# Nanobody replacements against a DUF433 protein

The target is a DUF433 domain-containing protein, possibly a single domain of it.

Target sequence: MEWQDRISIRPDVCHGKPCIKGRRVMVSVILASLAEGDPPETAMANYHLESADIQAAIAFAADMAEDYFLPLEQEAV

Its binding site is mostly helical and largely nonpolar, with some acidic side chains. The binder is a 115-residue nanobody, numbered sequentially rather than by an antibody scheme.

Starting design: QLQLVESGGGLVQAGGSMRLSCAASRNISNYVVGWHRQAPGKQRELVAIILFDYTRYADSVKGRFTISRDNTKNTVYLQMNSLKVEDTAVYYCAALYLHSRDLYWGQGTQVTVSS

A model of the two together, with the target as the first chain:
């Protein structure tokens, strides 16, 4: 899964927050819905998203989390 | 606040199988959970990651290890098959809540693979 195909991080879209390309739905909104227990189908219906959009949001979050797991990534500057 | 306890480690023959468990003190269904390992003299490395139904594996374990979760038990598992001597390490469970960037680690469980 290449989340880059579906996720936009642009200053002029969603105030620079990561969002689904062409939908202006922030990744954080999708993740909050899933975290509240909504099945992916509910998020798709509520925000007019495809299944691949949900998977891209999740893959993006997992990639970001990997940086926090690495010990060298936690060094103070 | 969140407690993670790894279990299931021990001694196993090369080619064998073992399942590790990471039991959480509360619900972690919305956390990113990773299994990590650190072999003697080496840096800790990510082995597998799970968020909801999404999983990803290090190339060195792909096809041999499977990460999974049981939401009813607040537990994440690592099934390790076709074990090799180079899989010998202390295995750690970590959970990250992205919204707050809170990161929690377990104390680790030793896995020793003998030839």

All structures and outcomes here are computed predictions, and no binding has been measured. Each trial makes replacements in the best design so far, and these carry forward only if they improve on it.

## Trial 1: Y54F and R101Y

Binder Y54, in CDR2, rests on target I58, A59 and A62, while R101, in CDR3, hydrogen-bonds to target Y68. Predicted binding is essentially unchanged, so the starting design stays. F54 keeps the same neighbors, and Y101 touches Y68 without the hydrogen bond. That bond may be dispensable, unless the replacements offset each other.

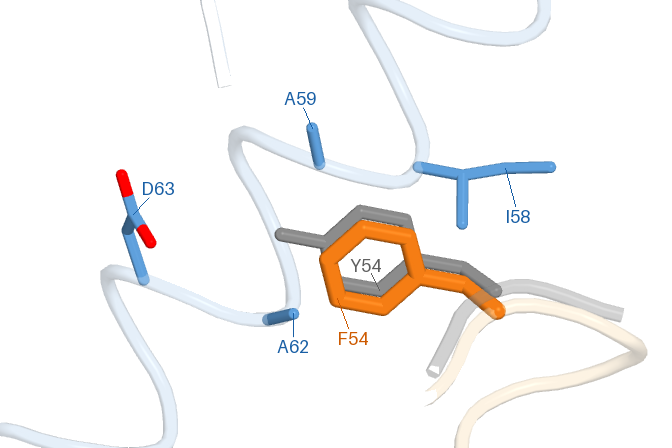
Y54F beside target I58, A59, A62 and D63, with the old side chain gray, the new one orange and target residues blue. Each close-up shows one of several predicted models, with close polar atoms joined by dashes; the text goes by what most predictions agree on, which may be fewer bonds.

## Trial 2: S29Y and N30G

In the binder's CDR1, S29 has no lasting contact and N30 lies against target A35. The pair brings a large predicted gain and carries forward. Y29 takes over the A35 contact, leaving G30 only grazing it. The ring probably covers this nonpolar spot better, and glycine may help the loop bend into place.

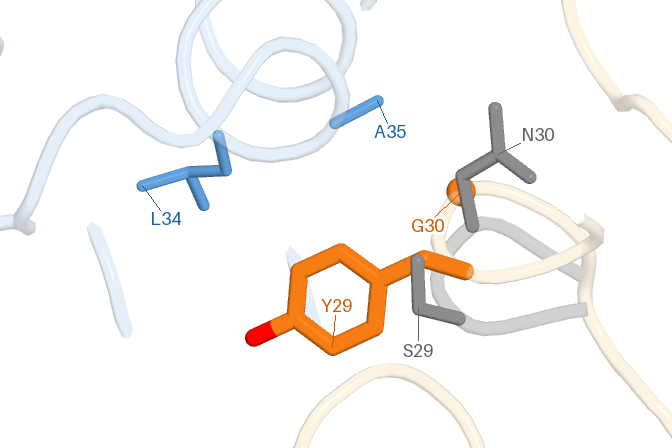
S29Y and N30G beside target L34 and A35.

## Trial 3: Y54F and H99Y

Binder Y54 now touches target I58 and A62, and H99, in CDR3, meets target S28. Predicted binding is weaker. F54 adds target A59 and Y99 adds target L31, so the contacts do not explain the loss: touching more residues need not mean fitting better.

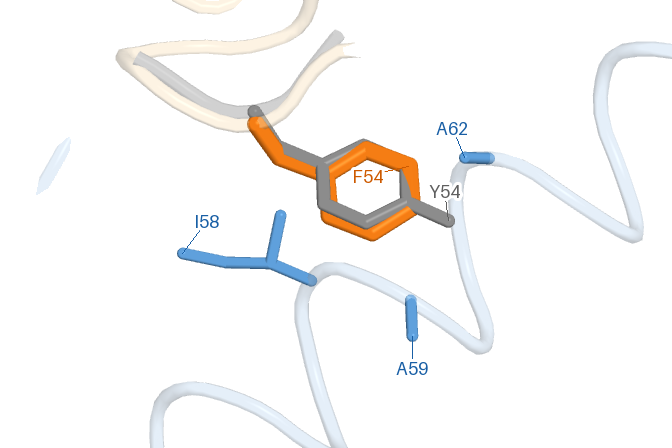
Y54F beside target I58, A59 and A62.

## Trial 4: G34D and L51F

Binder G34, in CDR1, grazes target F69, and L51, in CDR2, sits against target I58. The predicted loss is large, and the nanobody can no longer be placed reliably. Aspartate may bury a charge beside the F69 ring, phenylalanine may crowd I58, or both.

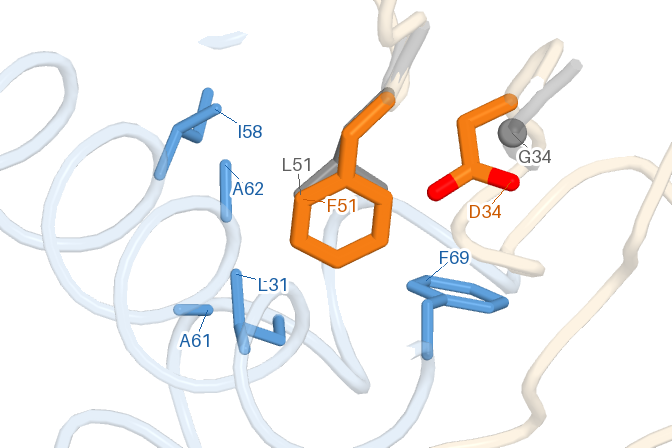
G34D and L51F with target L31, I58, A61, A62 and F69.

## Trial 5: G30M and Y97V

Binder G30 brushes target A35, and Y97, in CDR3, brushes target A32. These replacements are predicted to destabilize the complex greatly, leaving its arrangement uncertain. With so little direct contact at stake, altered loop shape is a plausible cause, since glycine permits backbone angles that methionine disfavors.

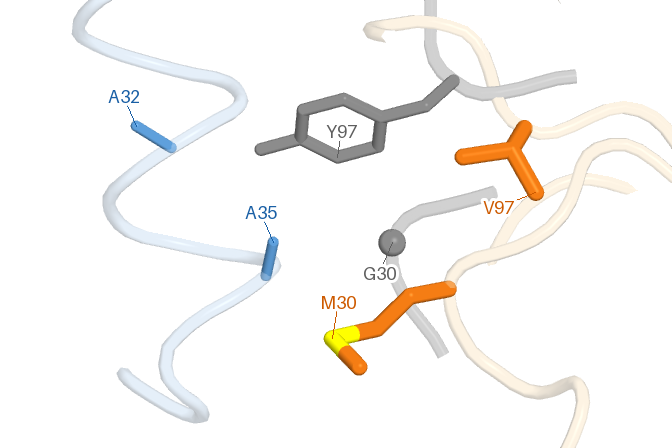
G30M and Y97V near target A32 and A35.

## Trial 6: R56K and Y97T

Binder R56, in CDR2, forms salt bridges with target D63 and E66, while Y97 skims target A32. The result is a predicted loss. K56 keeps both bridges, but T97 has no stable contact, and binder L98 and H99 let go of target M64 and S28, respectively. This suggests a shift in CDR3.

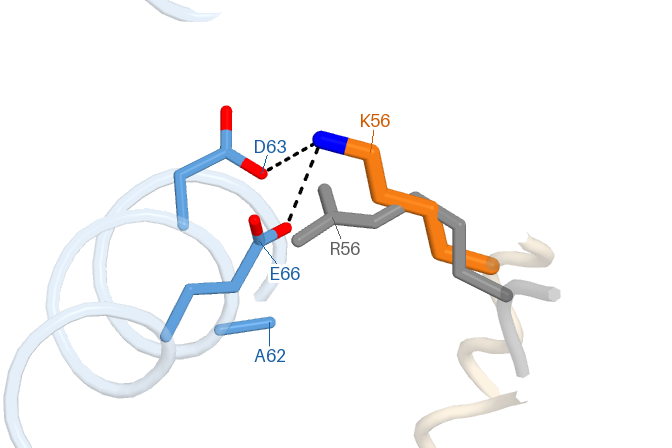
R56K beside target A62, D63 and E66.

## Trial 7: L51N and Y97F

Binder L51 leans on target I58, and Y97 just reaches target A32. Predicted binding becomes far weaker, with no dependable binding geometry. Putting a polar amide against isoleucine seems more costly than removing tyrosine's hydroxyl, although neither replacement is tested alone.

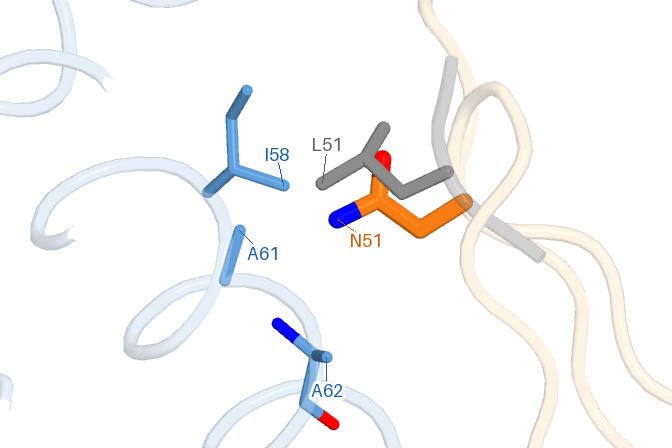
L51N with target I58, A61 and A62.

## Trial 8: F52I and R101P

Binder F52, in CDR2, spans target L31, L34, A35 and I58, and R101 hydrogen-bonds to target Y68. A large predicted loss follows. I52 retains only L34, P101 touches Y68 without the bond, and binder L98 loses target M64. Isoleucine probably covers too little of the patch, and proline may distort CDR3.

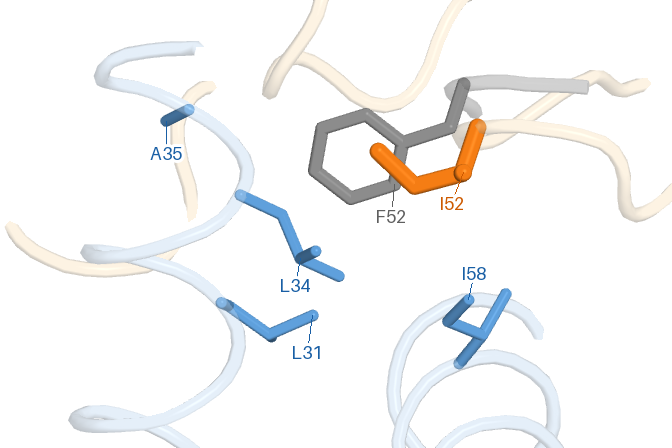
F52I beside target L31, L34, A35 and I58.

## Trial 9: R56K and L98Y

Binder R56 pairs with target D63 and E66, while L98, in CDR3, contacts target A61, M64 and Y68. Predicted binding is stronger, and both replacements join the best design so far.

K56 preserves the salt bridges. Y98 leaves Y68 and lies against target V27, S28, L31, F60, A61 and M64, and binder V32 gains target A62. The larger ring's reach across two helical segments is the likeliest reason, though lysine's share is not isolated.

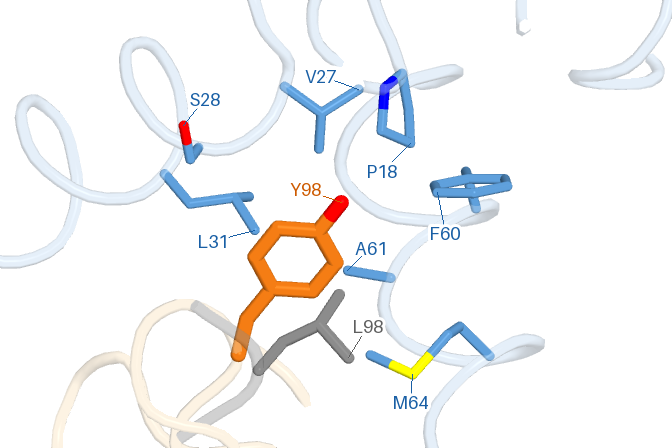
L98Y among target P18, V27, S28, L31, F60, A61 and M64.

## Trial 10: F52I and L103I

Binder F52 covers target L34, A35 and I58, and L103, in CDR3, touches target F69. Together the replacements are predicted to destabilize the complex severely. I103 adds target Y68 and binder L51 adds target A61, but I52 loses A35, binder I49 loses F69, and binder R101 leaves Y68 entirely. Both trials containing F52I fare very poorly, which suggests that the flat ring matters.

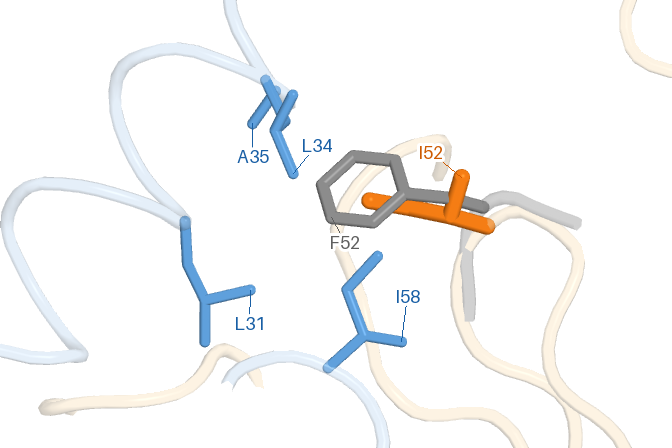
F52I with target L31, L34, A35 and I58.

## Trial 11: L96W and Y97S

In the binder's CDR3, L96 rests on target A65, Y68 and F69, while Y97 now has no persistent contact. This pair is predicted to stabilize the complex and is kept. W96 holds those neighbors and adds target M64, and binder L103 gains Y68. The broad indole probably fills this nonpolar surface better. S97 stays out of regular contact, so any contribution from it is likely indirect.

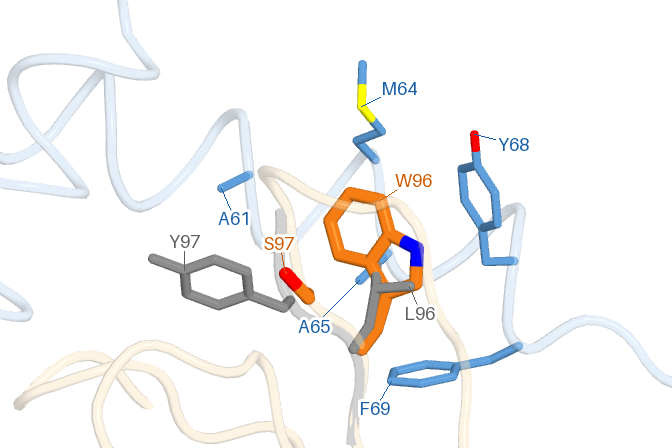
L96W and Y97S near target A61, M64, A65, Y68 and F69.

## Trial 12: A94V and W96L

Binder A94, in CDR3, touches target F69, and W96 covers target M64, A65, Y68 and F69. Predicted binding weakens. V94 still meets F69, but L96 gives up M64, and binder H99 loses target L31. This supports a preference for tryptophan at 96, though valine's extra bulk may also contribute.

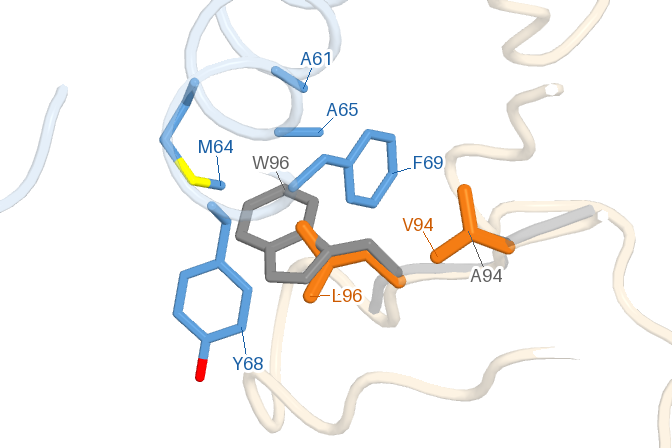
A94V and W96L near target A61, M64, A65, Y68 and F69.

## Trial 13: Y54F and Y98H

Binder Y54 lies on target I58, A59 and A62, and Y98 spans target V27, S28, L31, F60, A61 and M64. The pair gives a predicted loss. F54 drops A59, H98 keeps only S28 and L31, and binder H99 loses those same two, including a hydrogen bond to the S28 backbone. The smaller, more polar histidine probably cannot bridge the helices.

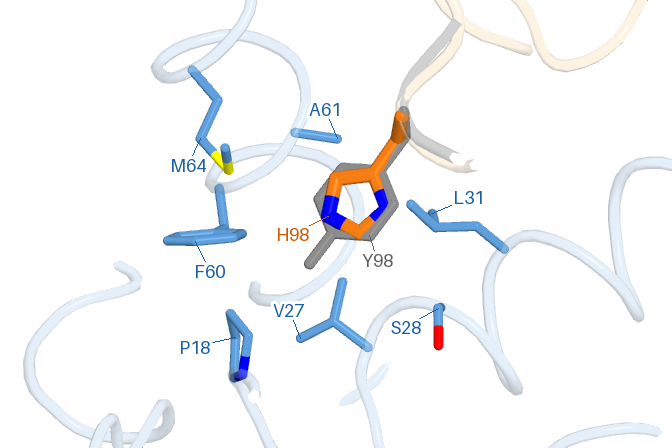
Y98H among target P18, V27, S28, L31, F60, A61 and M64.

## Trial 14: V32N and Y98F

Binder V32, in CDR1, nestles against target A62, A65 and F69, while Y98 occupies the patch around target L31 and F60. Predicted binding is far weaker, and no trustworthy placement emerges. Asparagine may lack hydrogen-bond partners in this nonpolar setting, but the missing hydroxyl at 98 could also matter.

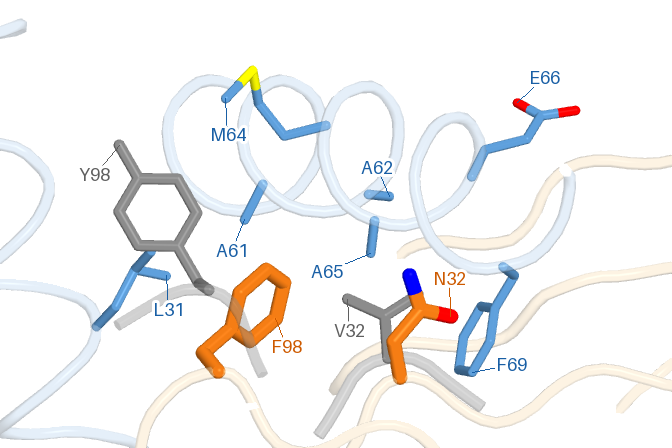
V32N and Y98F with target L31, A61, A62, M64, A65, E66 and F69.

## Trial 15: V32L and H99F

Binder V32 contacts target A62, A65 and F69. Binder H99 touches target S28, L31 and A32 and hydrogen-bonds to the S28 backbone. Replacing them causes a large predicted loss. Both new side chains keep their neighbors, but F99 cannot form the bond. Binder I49 also loses target E66, while binder R101 gains target M64. The missing bond or crowding by leucine may be responsible.

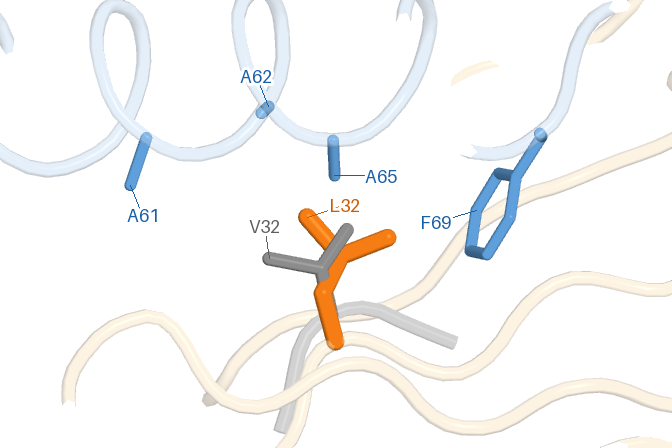
V32L beside target A61, A62, A65 and F69.

## Trial 16: Y29G and F52D

Binder Y29 and F52 both meet target A35, and F52 also covers target L34 and I58. The complex is predicted to be far less stable, and the nanobody's position is unresolved. Removing both rings probably uncovers this nonpolar patch, and aspartate would bring a charge to it.

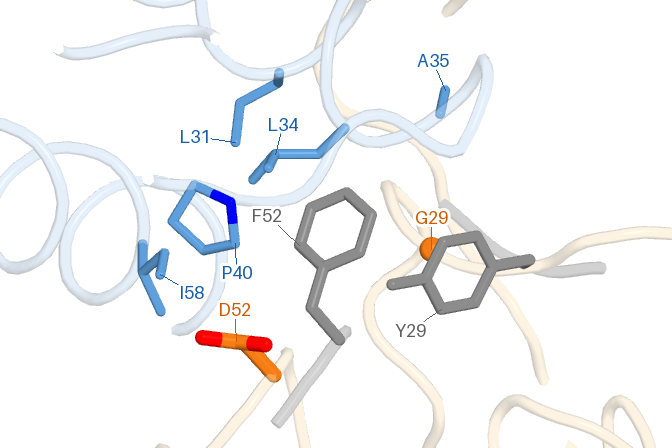
Y29G and F52D with target L31, L34, A35, P40 and I58.

## The final design

The best design overall comes from trial 11 and carries S29Y, N30G, R56K, L96W, Y97S and L98Y. Its predicted binding is far stronger than the starting design's, and its interface is modelled with confidence.

Final design: QLQLVESGGGLVQAGGSMRLSCAASRNIYGYVVGWHRQAPGKQRELVAIILFDYTKYADSVKGRFTISRDNTKNTVYLQMNSLKVEDTAVYYCAAWSYHSRDLYWGQGTQVTVSS

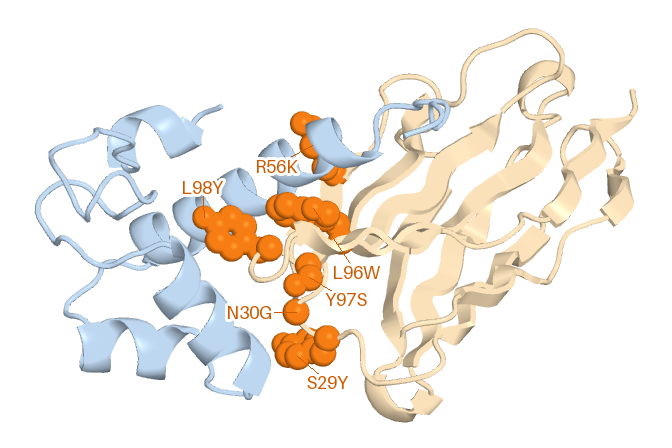
The final complex, with the target pale blue, the binder pale orange and side chains that differ from the start as orange spheres.

## What this target wants from a binder

The predictions favor aromatic side chains across the target's nonpolar helices: binder Y29 and F52 around target A35, W96 on target M64, A65, Y68 and F69, and Y98 reaching from target V27 to M64. Among these, they favor aliphatic residues at binder 32 and 51, valine and leucine respectively, and glycine at 30 and 34.

The favored polar contacts are a positive charge at binder 56, facing target D63 and E66, and a hydrogen bond from binder H99 to the target's S28 backbone. The bond from binder R101 to target Y68 appears less important.

Because replacements come in pairs, these individual preferences remain inferences. The predictions argue against polar or charged side chains at binder 32, 34, 51 and 52, smaller ones at 52, 96 and 98, extra bulk at 30, 32 and 51, and proline at 101.